# A nanobody against WhiA, mutation by mutation

The starting design is a 124-residue nanobody modelled against a largely helical surface of WhiA, a probable cell division protein from Actinomycetes. The structures and binding effects described here are plausible, but all are computed and none is measured.

Target sequence: MALTADVKGELVAIVSRKNTVRAAELATILRFSGGLHIISHRLAVEVELDSAPLATRVRRDLAELYGVRSEGSIVSAGGSRRTTSWLVRVVEGGDTLARQTGLLDQRGRPVRGLPNRLTTGSREELAAVWRGAFLAQGSLTDPGRSAALEVVCPGNEAAMAIVGAAGRLGIQAKSREVRGVHRVASATARASARC

Starting nanobody: QVQLVESGGGLVQAGGSLRLSCAASERTDSINTMGWFRQAPGKEREFVAAIEFVFDGTDYADSVKGRFTISRDNNKNTISLQMNSLKPEDTAVYYCAASRFILTTLTESRVDHWGQGTQVTVSS

Structure prediction before any mutation:
Amino acid sequence: MALTADVKGELVAIVSRKNTVRAAELATILRFSGGLHIISHRLAVEVELDSAPLATRVRRDLAELYGVRSEGSIVSAGGSRRTTSWLVRVVEGGDTLARQTGLLDQRGRPVRGLPNRLTTGSREELAAVWRGAFLAQGSLTDPGRSAALEVVCPGNEAAMAIVGAAGRLGIQAKSREVRGVHRVASATARASARC
Amino acid sequence: QVQLVESGGGLVQAGGSLRLSCAASERTDSINTMGWFRQAPGKEREFVAAIEFVFDGTDYADSVKGRFTISRDNNKNTISLQMNSLKPEDTAVYYCAASRFILTTLTESRVDHWGQGTQVTVSS
Repeated sequence: MALTADVKGELVAIVSRKNTVRAAELATILRFSGGLHIISHRLAVEVELDSAPLATRVRRDLAELYGVRSEGSIVSAGGSRRTTSWLVRVVEGGDTLARQTGLLDQRGRPVRGLPNRLTTGSREELAAVWRGAFLAQGSLTDPGRSAALEVVCPGNEAAMAIVGAAGRLGIQAKSREVRGVHRVASATARASARC
Repeated sequence: QVQLVESGGGLVQAGGSLRLSCAASERTDSINTMGWFRQAPGKEREFVAAIEFVFDGTDYADSVKGRFTISRDNNKNTISLQMNSLKPEDTAVYYCAASRFILTTLTESRVDHWGQGTQVTVSS
């Protein structure tokens, strides 16, 4: 838990000067931790994040890359909730953002994977995909010896996308499905640090 | 500063074709969308087409869908507009536009840089 948060803190500080790399990371975060909601008869994009620095970074990227305004809120720990979450929500322009980032296709239908452009991009863009996936849904499970890196995926298509990205980066990663939940795992902290 | 230079305009008969090009004067990582607007005499400038550079998303005005195709040169900060089946109502000054934002729907308020324009005239 503390190791995962420390690693995410280091990764959130990595800000590329290339807009395609920043966009790849953001789109992946939205795919892995984001969703679509109807709010006041409008389609909104909402993402639930596990750190304030990441939420701040996502809001900045949305404004700088897409020129959209977002709302931030906090869901505090308590009751059935074990940890604090930071919500980032885009209401105005949410449907356009969803199509641009690949949550919807051009006809407005839900998409389960990543845009093809992201999975066929440069090594920097592929690393950004992995960094985004880990920031959104990643964890480390064995901090004392060699960490097992795992990312919980929203479905098979997203899992296959990051397995493919890992392969092109020279990193071994495997997907598994347990009770309908797709997970992608990689064996060592050294391999994850390369992303 | 970024300067946009259009080329390829001219006179063509109805049913003909033209290809417009627009090049940014410098390579810049701050441009994420480029597109075309046009203005006919006595009319307001209107959107024609746009392409964004991250996901290659495109959008077209309804009046040109199926006839015009916007594309990006892989090696350059250059876009092209292939205009087929031209009609007299396509006569206008065509302006290249660029935005720092990733947009498929490009509006004038989101344009950071404009070209000087190139005349397209379609005769009957």

Numbering is sequential along each chain and follows no antibody scheme. In CDR1, the backbone of D29 hydrogen-bonds to target N19, and N32 rests against the same residue. In CDR2, V54 lies against target T20 and A23, with a backbone hydrogen bond to R117, while F55 covers Q100, T101, P115 and L118.

CDR3 meets the end of a target helix. Binder F101 lies across E64, Y66 and G67, and binder R110 hydrogen-bonds to the G67 backbone. Binder I102 sits against L65 and Y66, and its main chain bonds to the L65 backbone and to Q100.

## 1. F55G

This mutation removes the CDR2 ring that covers target Q100, T101, P115 and L118. By the score, the variant is level with the starting design, which remains the running best. G55 only grazes target R117, while binder T104 settles against Q100. The ring seems to contribute little on balance, or the new contact offsets its loss.

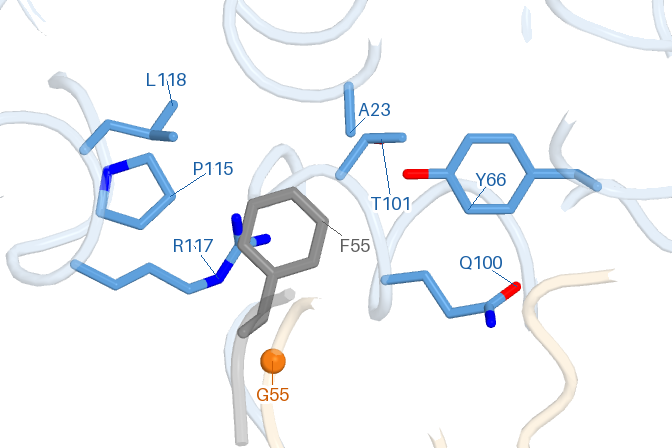
F55G near target Q100, T101, P115 and L118, with the old side chain in gray, the new one in orange and target residues in blue. In every panel, a dashed line is a polar contact in that particular model; a bond that most other predictions lack is treated as absent in the text.

## 2. F55L/F101Y

The same ring becomes leucine, and F101, lying across target E64, Y66 and G67, gains a hydroxyl. The pair is superior by the score and becomes the running best. L55 keeps the nonpolar partners P115 and L118, Y101 keeps its predecessor's contacts, and the binder T104 backbone bonds to target Q100. Leucine may suit that patch better, but neither mutation can be credited separately.

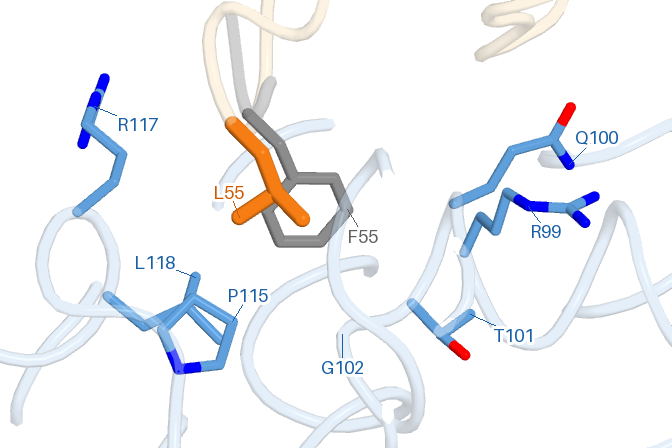
F55L with target Q100, T101, P115, R117 and L118.

## 3. G57I

Binder G57, in CDR2, only brushes Q106 on a target loop. With isoleucine there the design is superior by the score, and the mutation is carried forward. I57 rests against Q106, although the T104 hydrogen bond to target Q100 is lost. A side chain probably helps by filling space that glycine leaves empty.

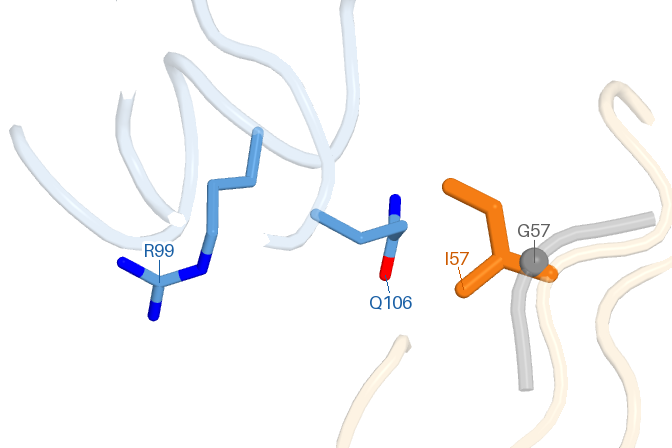
G57I with target R99 and Q106.

## 4. L55I/L103G

Binder L55 now contacts target P115, R117 and L118, while L103, in CDR3, lightly meets Y66 and Q100. The double mutant is far inferior by the score and is set aside. It has no reliable pose from which to read contacts. Branching closer to the backbone at 55, a looser CDR3, or both could be responsible.

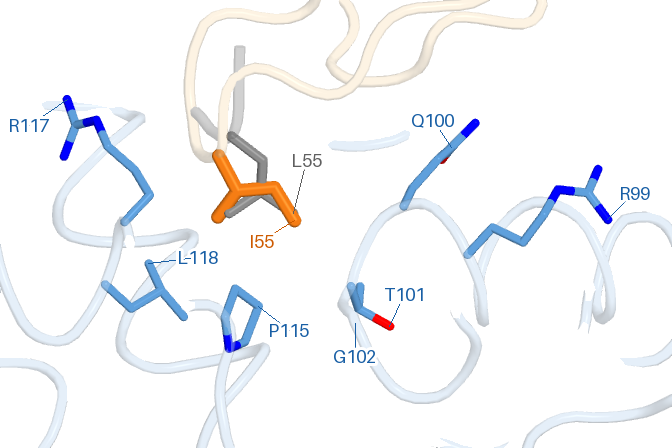
L55I with target Q100, P115, R117 and L118.

## 5. V54N

Here an amide replaces the CDR2 valine that sits against target T20 and A23. The score puts this variant far below the running best, and the model cannot place it with confidence. The methyl groups of threonine and alanine offer a small nonpolar patch, which presumably suits valine better than a polar group.

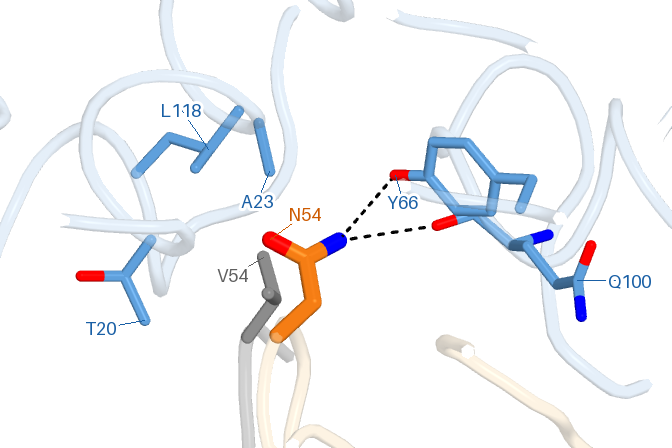
V54N with target T20, A23 and Y66.

## 6. F53Y/I102M

Binder F53 just reaches target T20 and R117, whereas I102 lies against L65 and Y66 and bonds through its backbone to L65 and Q100. The combination proves far inferior by the score and is dropped. No dependable pose emerges. The more extensive contacts of I102 make methionine the likelier culprit, though the mutations are not separated.

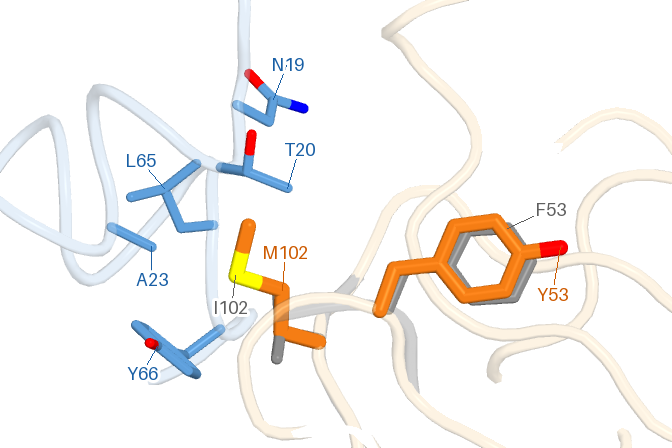
I102M and F53Y with target T20, A23, L65 and Y66.

## 7. L103G

This time L103, with its light contact to target Y66 and Q100, becomes glycine on its own. The result is inferior by the score, so leucine stays.

G103 still grazes Q100, but binder I102 and T104 lose their contacts with it. Binder R110 shifts its hydrogen bond from the target G67 backbone to that of Y66, and binder K76 approaches the like-charged target R117. Leucine may therefore support the loop's shape. The drop is smaller than in variant 4, suggesting that L55I adds a cost there.

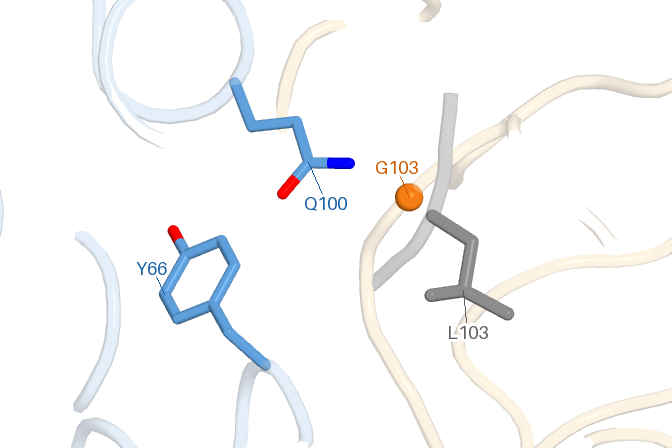
L103G with target Y66 and Q100.

## 8. T104R

Binder T104, which rests against target Q100, becomes a long, positive arginine. The score is essentially unchanged, and the running best stands. R104 contacts target R99 and Q100, hydrogen-bonds to Q106, and gains a backbone bond to Q100 as binder I102 loses its own. Repulsion from R99 may cancel the benefit of the added contacts.

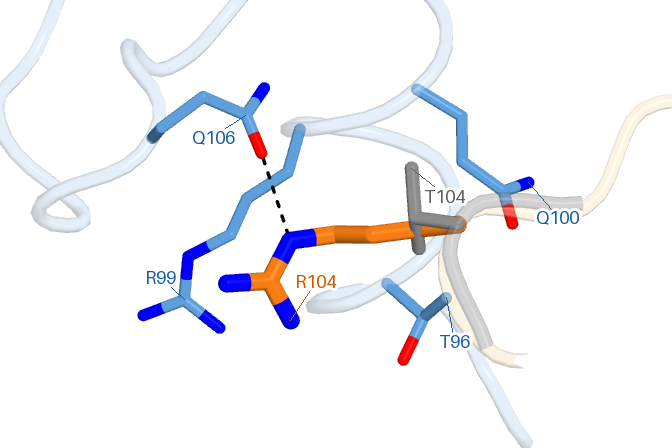
T104R with target R99, Q100 and Q106.

## 9. F53W/R100Y

Both binder positions are peripheral, with F53 skimming target T20 and R117, and R100 skimming L65. This variant is inferior by the score and is not kept. W53 and Y100 make the same faint contacts as before, so the interface does not explain the drop.

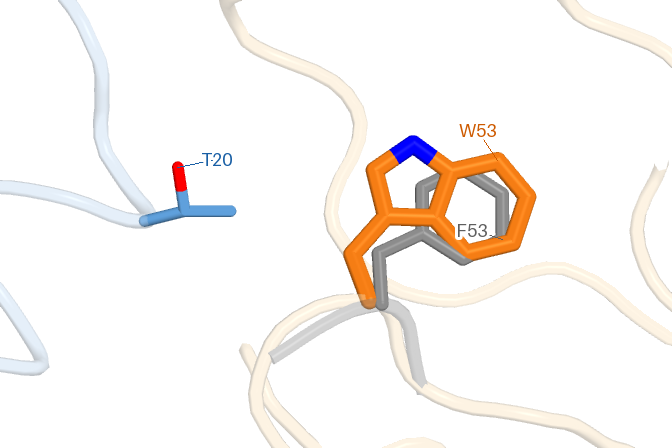
F53W with target T20.

## 10. T104V

Binder T104, still against target Q100, exchanges its hydroxyl for a methyl. Valine is superior by the score and joins the running best. V104 keeps the contact and bonds to Q100 through its backbone, while binder I102 loses its bond there. Arginine shows that same exchange without a gain, so the advantage more likely comes from a compact, uncharged, nonpolar group beside Q100.

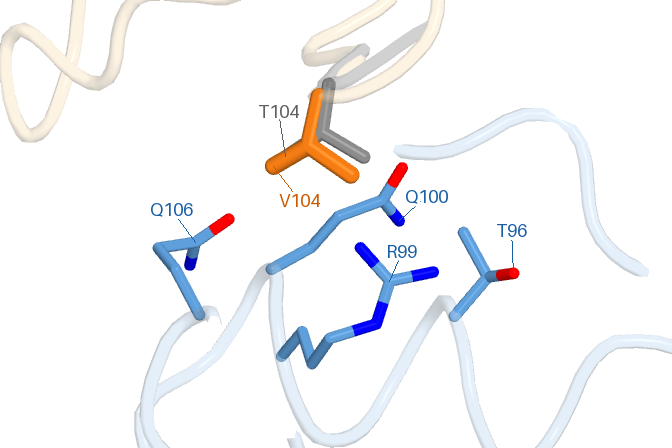
T104V with target T96, R99, Q100 and Q106.

## 11. I57N/Y101F

Binder I57, against target Q106, becomes asparagine, and Y101, across E64, Y66 and G67, returns to phenylalanine. Together they are superior by the score, and both are carried forward. Each keeps the same partners, leaving the gain unexplained by contacts and unassigned to either mutation. Evidently position 57 need not be hydrophobic, and the hydroxyl at 101 is dispensable.

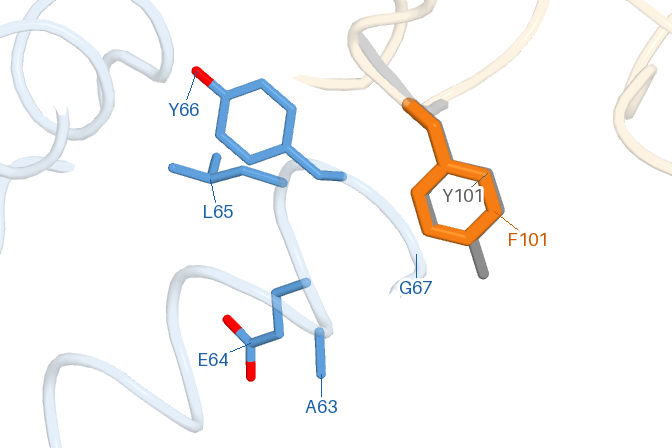
Y101F with target E64, L65, Y66 and G67.

## 12. F53Y/R100E

Binder F53, at the fringe of target T20 and R117, gains a hydroxyl, while R100, just reaching L65, reverses its charge. By the score the pair is inferior, and the running best is unchanged. Y53 keeps the same slight contacts and E100 grazes target N19, which does little to explain the loss. A pose survives with Y53, adding to the suspicion of I102M in variant 6.

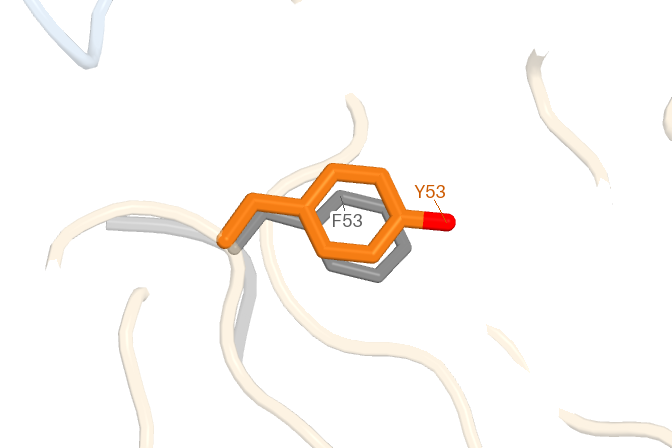
F53Y, with no target residue close enough to be drawn.

## 13. I102L

Binder I102 lies against target L65 and Y66 and shares a main-chain hydrogen bond with L65. Its isomer leucine is far inferior by the score and is not adopted.

L102 keeps that bond and the Y66 contact, and gains a backbone bond to target Q100, but no longer nestles against L65. Binder N57 moves from Q106 to Q100, L103 leans onto Y66 and V68, and R110 loses its packing against G67. The site appears to need isoleucine's particular branching as well as its hydrophobicity.

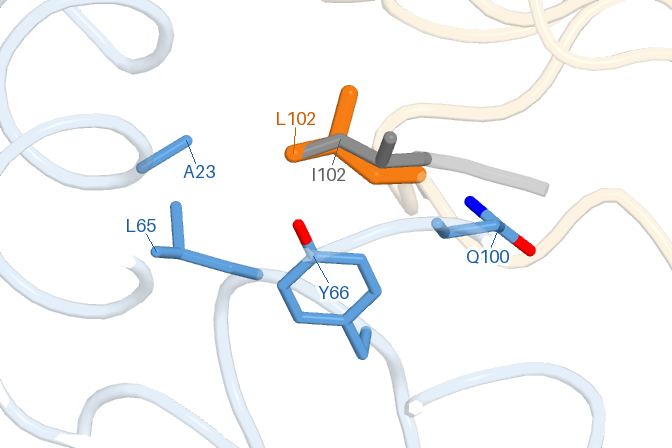
I102L with target A23, L65, Y66 and Q100.

## 14. F101G/L103R

The binder ring spanning target E64, Y66 and G67 is removed, and L103, near Y66 and Q100, becomes arginine. Far inferior by the score, this variant is discarded. Its placement is too uncertain to interpret. Losing the aromatic surface and putting a charge into the loop could each disrupt the fit.

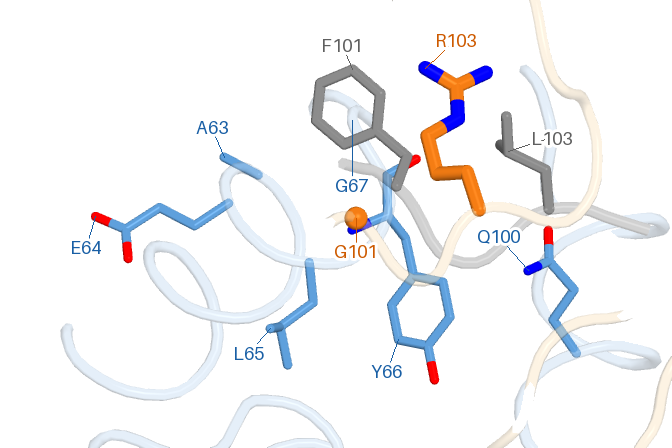
F101G and L103R with target E64, Y66, G67 and Q100.

## 15. V54Q

Binder V54, against target T20 and A23, now becomes glutamine. The outcome is inferior by the score, and valine is retained. Q54 keeps A23 but loses T20. The penalty is milder than with asparagine, yet both results suggest that this patch prefers a compact nonpolar side chain to an amide.

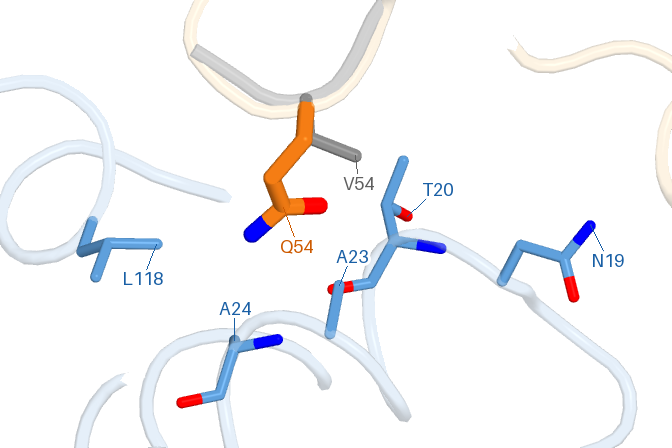
V54Q with target N19, T20, A23 and L118.

## 16. L103S

A small polar serine replaces binder L103 at the edge of target Y66 and Q100. The score marks it as far inferior, so the running best holds.

S103 only brushes Q100. Binder I102 regains its bond to that residue, but V104 no longer lies against it, and R110 loses its packing against target G67 and bonds to the Y66 backbone. The resemblance to L103G again suggests that leucine positions its neighbours.

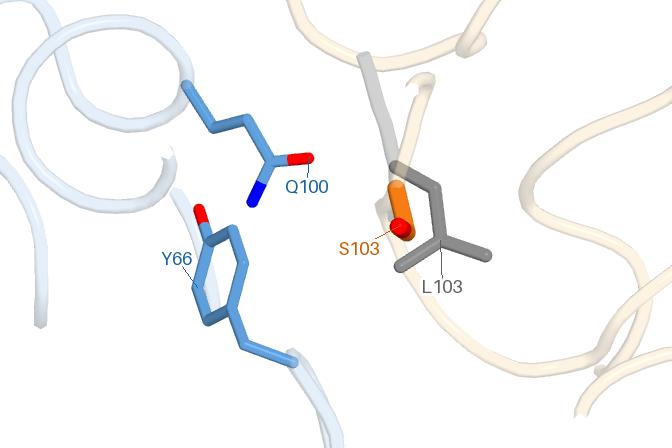
L103S with target Y66 and Q100.

## The best design and what WhiA asks of a binder

The overall best is variant 11, which differs from the start by F55L/G57N/T104V. It is far superior to the start by the score, and its interface is predicted with confidence.

Final nanobody: QVQLVESGGGLVQAGGSLRLSCAASERTDSINTMGWFRQAPGKEREFVAAIEFVLDNTDYADSVKGRFTISRDNNKNTISLQMNSLKPEDTAVYYCAASRFILVTLTESRVDHWGQGTQVTVSS

Its model also has salt bridges from binder D29 to target R17 and from binder D56 to target R117, and a backbone hydrogen bond from binder T58 to target Q106. Framework R72 sits near R117, a possible source of repulsion. None of these binder positions is mutated, so their importance is untested.

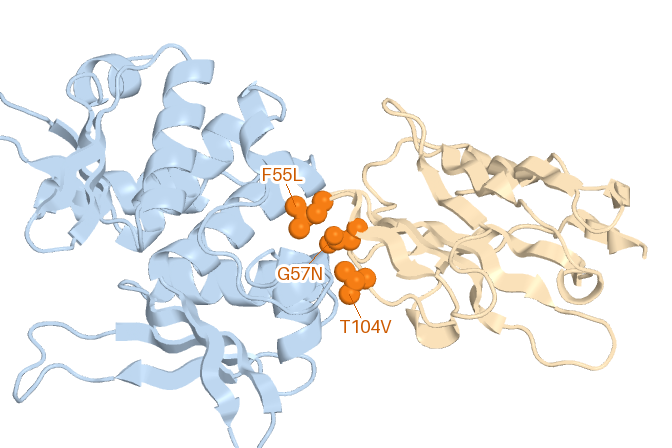
The final complex, with the target in pale blue, the binder in pale orange and side chains that differ from the start as orange spheres.

The predictions favor a closely fitted, mostly nonpolar CDR3. That means an aromatic ring at 101 across target E64, Y66 and G67, isoleucine at 102 against L65 and Y66, leucine at 103 despite its sparse contacts, and valine at 104 beside Q100. In CDR2 they favor valine at 54 against target T20 and A23, leucine at 55 against P115 and L118, and a side chain at 57, polar or not, that reaches Q106.

They argue against amides at binder position 54, other shapes at 102, small residues at 103, and the paired changes tried at 53 and 100. Arginine at 104, beside target R99, brings no predicted gain. Above all, the modelled interface rewards side chains of the right shape more consistently than it rewards additional contacts.